# Fitting a helical minibinder to an ATPase

A tyrosine sits in a loop of our target, an ATPase or one domain of it, on a surface rich in lysine and arginine. Facing it is an 88-residue minibinder. All structures and outcomes here are computed, so experiments could tell a different story.

The target: MKIINTLFILSIITGSYSLQAQVVEDTLLVKGVCKMCKERIETAAYIKGVKFASWNNETDELSIAYREDKTSREEIQESLLKAGHNVGDTKPTDEAYNSLPGCCRYDEVDKH

The starting binder: STYERVERLVGKVMEEGESMSRSELEEIRADLKIIRDTLQARSTRLEFRLRSASGREASRIERQLEIVDAYLMMVFEGNRRIQSLLDQ

The predicted pose of the binder on its target:
Amino acid sequence: MKIINTLFILSIITGSYSLQAQVVEDTLLVKGVCKMCKERIETAAYIKGVKFASWNNETDELSIAYREDKTSREEIQESLLKAGHNVGDTKPTDEAYNSLPGCCRYDEVDKH
Amino acid sequence: STYERVERLVGKVMEEGESMSRSELEEIRADLKIIRDTLQARSTRLEFRLRSASGREASRIERQLEIVDAYLMMVFEGNRRIQSLLDQ
């Protein structure tokens, strides 16, 4: 118990120092169709704390880098869902999806 | 200045965006992308300096960061407004 508590406290202190200075790199799978979707997806991804966002329309991979002390993967995902884009296995609301331009409606058109 | 450009460009989009052509909106979006990169680099440099600053210097840098981050948020909101208009 004491050793676990000591390691837990030390880990929190060490993590705090690292996390406050650290940029986290991550990848999200974001459904889209075309070059217009690239602009939409990247615009939605650029919320406070995001340093880099680039979506690949061939693979659906969104590469991101963000300040861990200012935002999170979950906040970035929520912004993408509100824009109407599927993220991983999570679907946007029907309202958000139906707000997509026709060429971005990935359930209705093929990639190009 | 960069801040004055943000106020002018984003203000125009918010006030006049619905009457702007797609070409005008795309041009502003391109300008705002360059400004975004400039402000993000400035924010990163200030964050680096803050790591080794203390006292009055740290407080000064924190205020500068608040200003840069506020303008970055204006840029992000402007870009979201432009995208919404282009989606119509």
């Amino acid at each position: 118990m004491k050793i676990i508590n000591t390691l837990f406290i030390l880990s929190i202190i060490t993590g705090s120092y690292s996390l406050q200075a650290q940029v986290v790199e991550d990848t999200l799978l974001v459904k889209g169709v075309c070059k217009m979707c690239k602009e939409r997806i990247e615009t939605a991804a650029y919320i406070k704390g995001v340093k880099f966002a680039s979506w690949n329309n061939e693979t659906d991979e969104l590469s991101i880098a963000y300040r861990e002390d200012k935002t999170s993967r979950e906040e970035i995902q929520e912004s993408l869902l509100k824009a109407g884009h599927n993220v991983g296995d999570t679907k946007p609301t029907d309202e958000a999806y139906n707000s997509l331009p026709g060429c971005c409606r990935y359930d209705e058109v093929d990639k190009h | 200045s960069t801040y004055e450009r943000v106020e002018r460009l984003v203000g125009k989009v918010m006030e006049e965006g619905e009457s702007m052509s797609r070409s005008e909106l795309e041009e502003i979006r391109a300008d705002l992308k360059i400004i975004r990169d400039t402000l993000q680099a400035r924010s990163t440099r200030l964050e680096f300096r803050l790591r080794s600053a203390s006292g009055r210097e740290a407080s000064r840098i924190e205020r500068q960061l608040e200003i840069v981050d506020a303008y970055l948020m204006m840029v992000f909101e402007g870009n979201r407004r432009i995208q919404s208009l282009l989606d119509q």

The tyrosine is the target's Y46, and the binder meets this site with its second and third helices. Each step edits the best design so far, the template, and is compared with it.

## E47Y

The binder's E47 forms salt bridges with the target's K51 and R67. Does tyrosine here help or hurt predicted binding?

It hurts, and no reliable pose emerges. Removing the acid probably leaves those basic residues short of a partner.

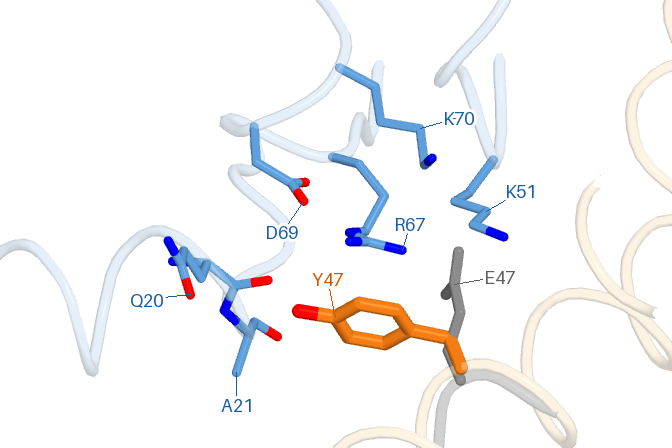
E47Y laid onto the template's pose near K51 and R67, with the old side chain gray, the new one orange and target residues blue. Each close-up shows one of several predicted models, with close polar atoms joined by dashes; the text goes by what most predictions agree on, which may be fewer bonds.

## E47D + R80L + D87N

Besides E47, this step edits the binder's R80, which grazes the target's T43, Y46 and I47, and D87, which rests against the target's P101 and pairs with R40. Is the effect on predicted affinity positive, negative or null?

Negative, with no trustworthy pose. A shorter acid or the lost charge at 87 could weaken salt bridges, but we can't single out an edit.

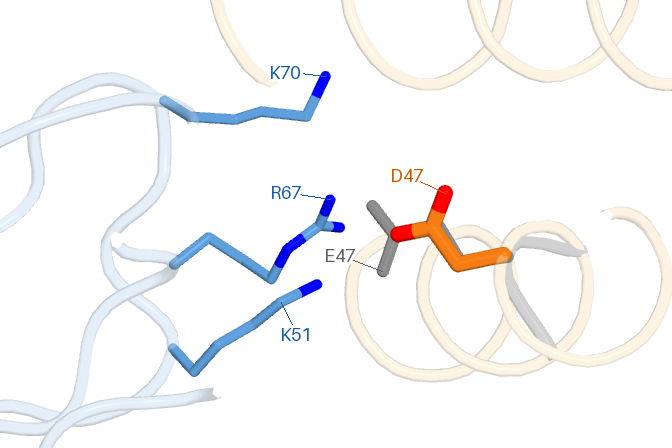
E47D laid onto the template's pose beside the target's K51, R67 and K70.

## R29I + Q40K + M73I

The binder's R29 brushes the target's E39, Q40 hydrogen-bonds to the backbone of target V50, and M73 lies against target K48. Do these edits compromise binding?

Yes, in the prediction, and the binder's placement becomes uncertain. Lysine near the target's K51 may be repelled, though either isoleucine could also be responsible.

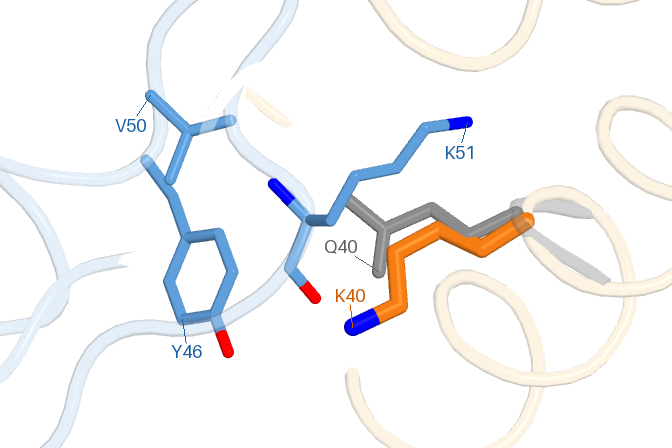
Q40K laid onto the template's pose near the target's Y46, V50 and K51.

## S19R

S19, in the binder's first helix, has no lasting contact with the target. Would arginine make the binder hold on any differently?

Yes, it is predicted to bind far more strongly, and S19R enters the template. R19 makes no steady contact either. The binder's R80 now settles against the target's T43, but the contacts don't explain so large a gain.

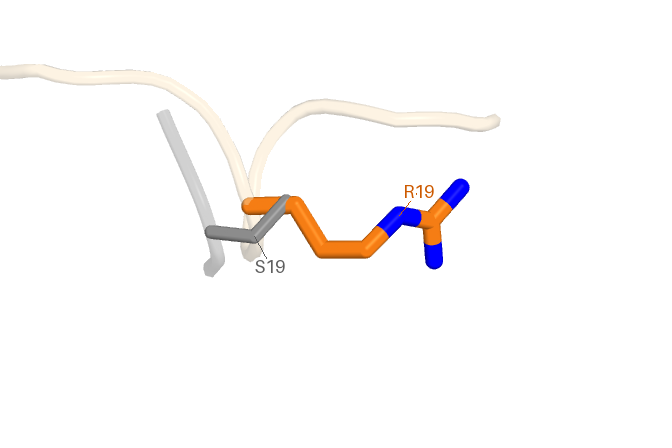
S19R, with no target residue close enough to draw.

## T44D

The binder's T44, in helix 2, only just reaches the target's K51. What does aspartate do to the interaction?

It tightens the modelled interaction greatly, and we keep it. D44 forms a salt bridge with K51, so a good polar partner for that lysine likely matters. The gain comes even though the binder loses hydrogen bonds from Q40 to the V50 backbone and from S43 to K51, along with E47's packing against R67.

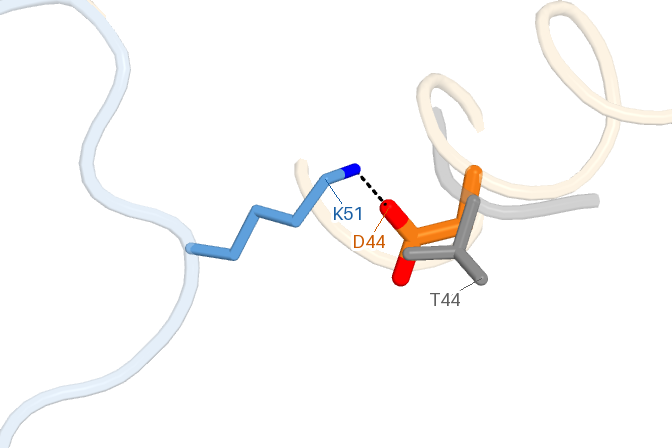
T44D beside the target's K51.

## Q40N

The binder's Q40 now leans on the target's K51. Does the shorter asparagine improve binding, or is it a liability?

Neither: it is predicted to be neutral, and the template stands. N40 still lies against K51 and hydrogen-bonds to its backbone, while the binder's S43 regains its bond to that lysine. Either amide seems to fit.

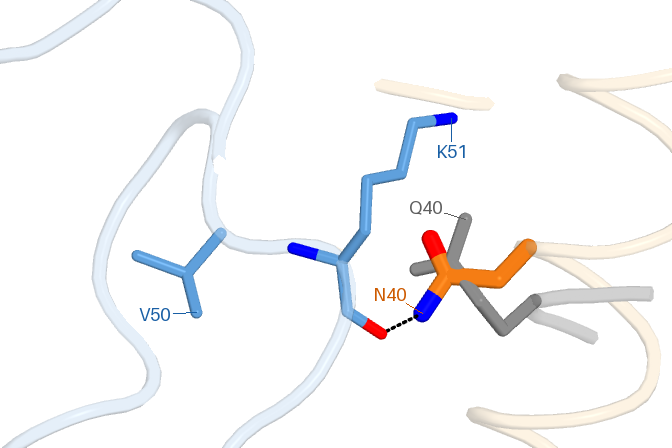
Q40N beside the target's V50 and K51.

## Q83L

Q83, in the binder's third helix, rests against the target's R40. Does leucine help or hurt?

It hurts predicted binding badly, leaving no dependable pose. With the target's E39 and T43 also nearby, this polar patch may suit an amide better than a branched hydrocarbon.

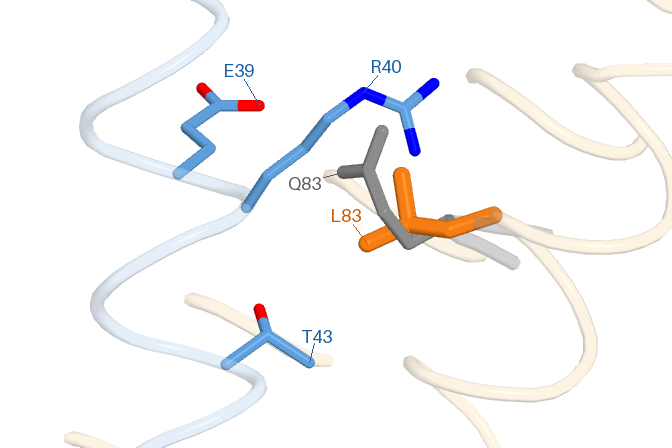
Q83L near the target's E39, R40 and T43.

## F76M

The binder's F76 sits against the target's Y46 and I47. Is methionine's effect on affinity positive, negative or null?

The computed effect is negative. M76 keeps Y46 but loses I47, suggesting that a broad ring covers this hydrophobic patch better than a slim, flexible chain.

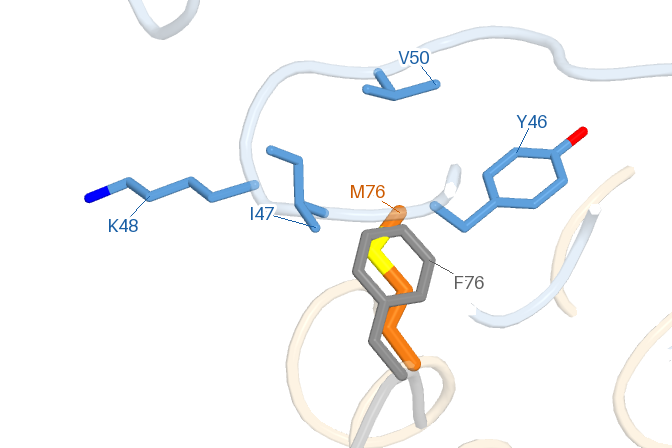
F76M among the target's Y46, I47, K48 and V50.

## N79L

The binder's N79 skims the target's T43. Does leucine compromise binding?

No, predicted binding is intact, though the template doesn't change. L79 makes equally light contact, so this position probably contributes little. The binder's Q40 picks up hydrogen bonds to K51 and the V50 backbone without a clear benefit.

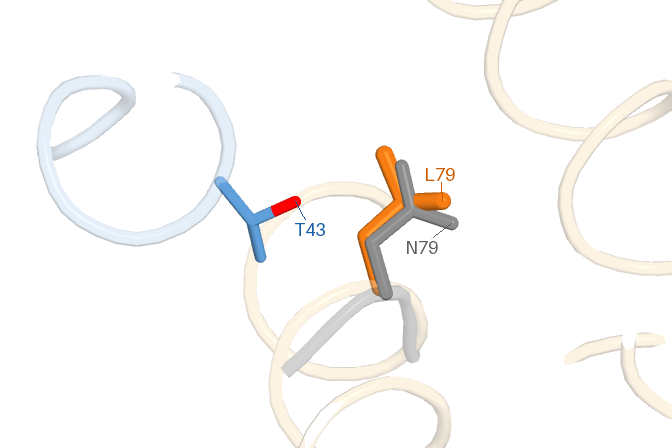
N79L beside the target's T43.

## R36E + Q83W + D87N

The binder's R36 lies against the target's Y46. Q83 and D87 both touch the target's R40, with D87 supplying a salt bridge and reaching P101. Would these edits leave the binder gripping any differently?

Yes, far more weakly by prediction, and without a convincing pose. A reversed charge, a bulky ring and a neutralized acid arrive together, and this step can't separate them.

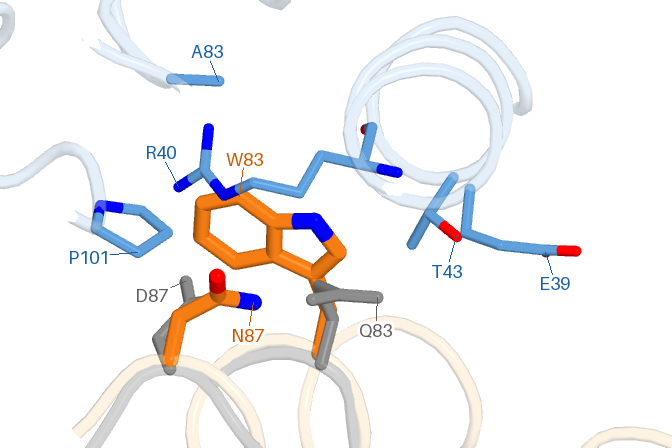
Q83W and D87N laid onto the template's pose near the target's E39, R40, T43 and P101.

## D44N

The binder's D44 holds its salt bridge with the target's K51. What does swapping the acid for an amide do to the interaction?

Nothing notable: the modelled interaction holds, and D44 stays. N44 hydrogen-bonds to K51 instead, which suggests that the polar contact matters more than a full charge.

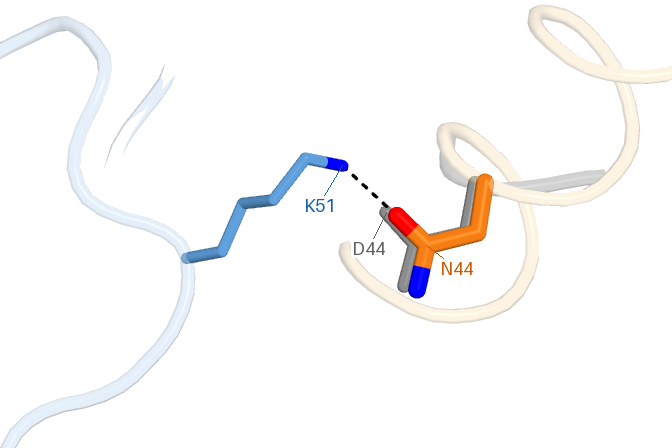
D44N beside the target's K51.

## R36E

This time the binder's R36, resting on the target's Y46, changes alone. Does glutamate improve binding, or is it a liability?

It's a severe predicted liability, and no clear pose survives. Arginine's long, flat-ended cation suits an aromatic ring, which a shorter anion likely can't match. This edit could account for the earlier triple's decline, though that doesn't clear Q83W or D87N.

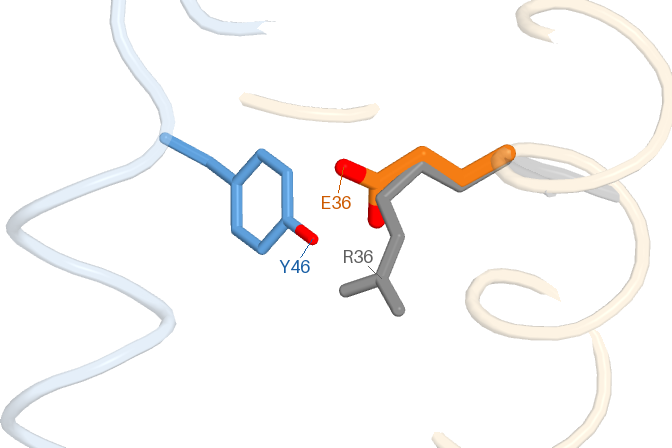
R36E laid onto the template's pose beside the target's Y46.

## Q40L

We return to the binder's Q40, lying against the target's K51. Does leucine help or hurt?

It hurts greatly in the prediction, and the pose becomes unreliable. Glutamine and asparagine can both hydrogen-bond to the target's backbone here, whereas leucine may cover those polar groups without satisfying them.

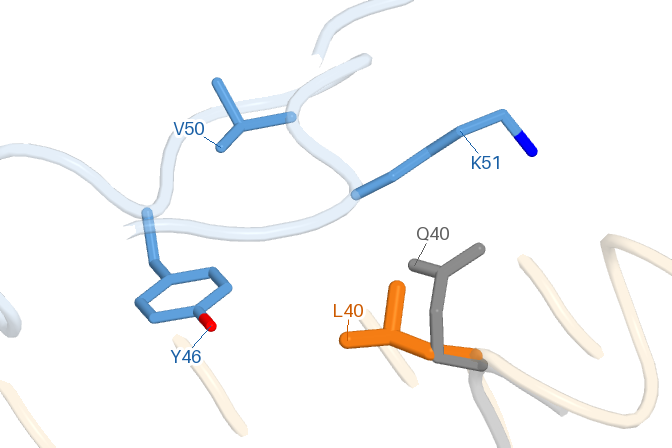
Q40L laid onto the template's pose near the target's Y46, V50 and K51.

## Q40N + E47Y + A70E

The binder's Q40 touches the target's K51, E47 pairs with K51 and R67, and A70 has no steady contact. Is the combined effect on affinity positive, negative or null?

Positive, as computed, and all three edits join the template. N40 hydrogen-bonds to the K51 backbone, Y47 lies against R67, and E70 finds no regular partner. D44 gains a salt bridge with R67.

E47Y lowered predicted binding in the starting design, which lacked D44. That aspartate may now take over the charge pairing and free position 47 for a ring. Still, Q40N alone was neutral and A70E is untested alone, so no single edit earns the credit.

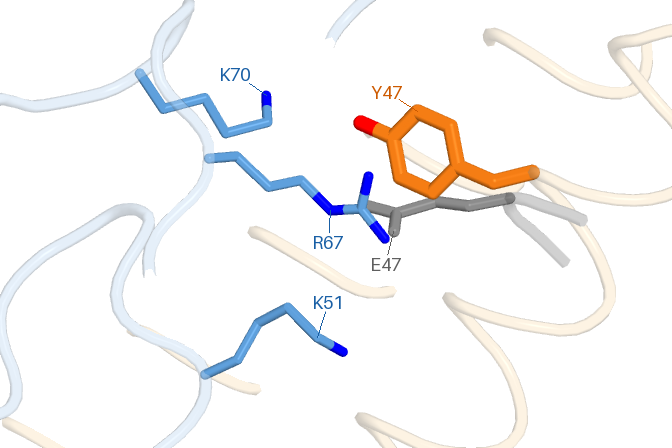
E47Y beside the target's K51, R67 and K70.

## R80E

The binder's R80 now presses on the target's T43 and hydrogen-bonds to the backbone of Y46. Does glutamate compromise binding?

Yes, predicted binding falls sharply. E80 only grazes the target's T43 and A44, and the binder's N40 loses its backbone bond, although D69 gains contact with target K48. Glutamate can't donate a hydrogen bond to a backbone carbonyl, which probably explains part of the drop.

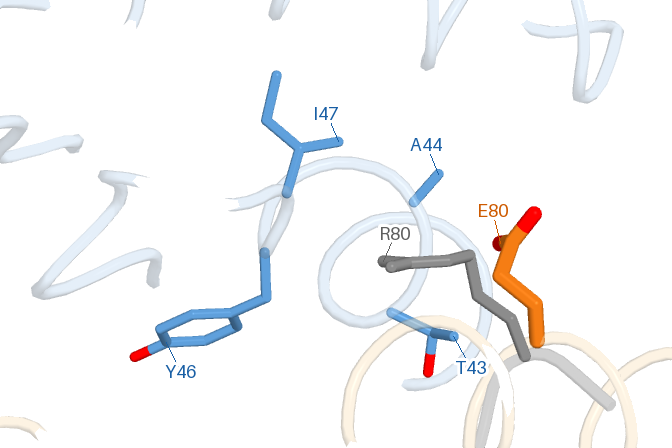
R80E near the target's T43, A44, Y46 and I47.

## D69S

The binder's D69, in helix 3, forms a salt bridge with the target's K70. Would serine leave the binder attaching any differently?

Yes, it is expected to bind far more weakly, and no credible pose remains. Small, neutral serine likely can't replace the charge pair.

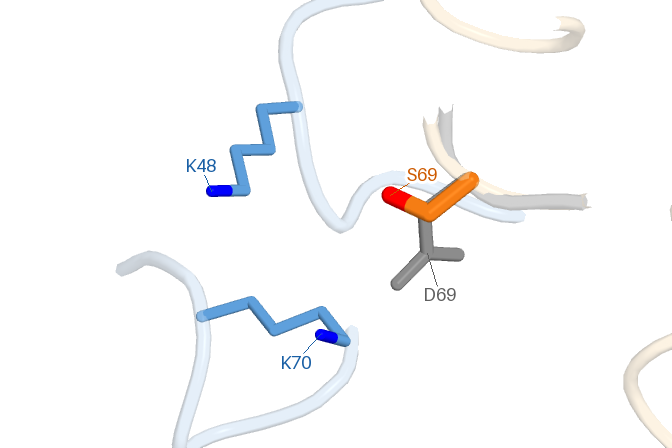
D69S laid onto the template's pose near the target's K48 and K70.

## What this target wants

The best design carries S19R + Q40N + T44D + E47Y + A70E. It has a confidently modelled interface and is predicted to bind far better than the start.

Its sequence: STYERVERLVGKVMEEGERMSRSELEEIRADLKIIRDTLNARSDRLYFRLRSASGREASRIERQLEIVDEYLMMVFEGNRRIQSLLDQ

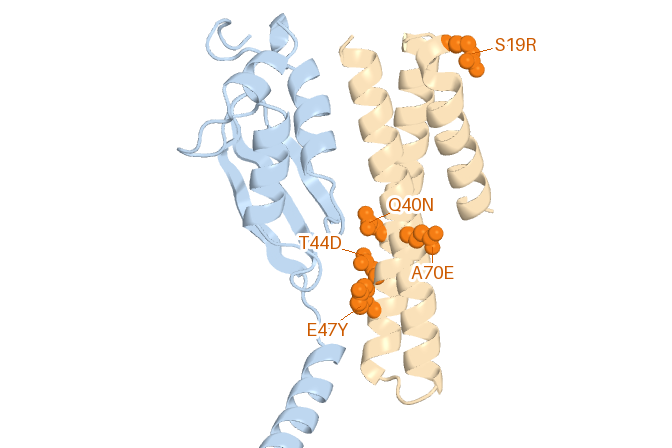
The final complex, with the target pale blue, the binder pale orange and side chains that differ from the start as orange spheres.

Around the target's Y46, the predictions favor arginine at binder position 36, phenylalanine at 76 to reach I47 as well, and arginine at 80 to bond with the backbone.

For the target's basic residues, they favor an amide at binder position 40 and aspartate or asparagine at 44, both facing K51, plus aspartate at 69 for K70 and glutamine at 83 against R40. Tyrosine at 47 appears workable when D44 pairs with R67. Arginine at 19 is favored too, for reasons the contacts don't reveal.

The modelled interface also pairs the binder's R29 and K33 with E39, M73 with K48, and D87 with R40, though no single edit tests these.

The predictions argue against acids at binder positions 36 and 80, leucine at 40 and 83, methionine at 76, serine at 69, and removing the acid at 47 with nothing nearby to take its place.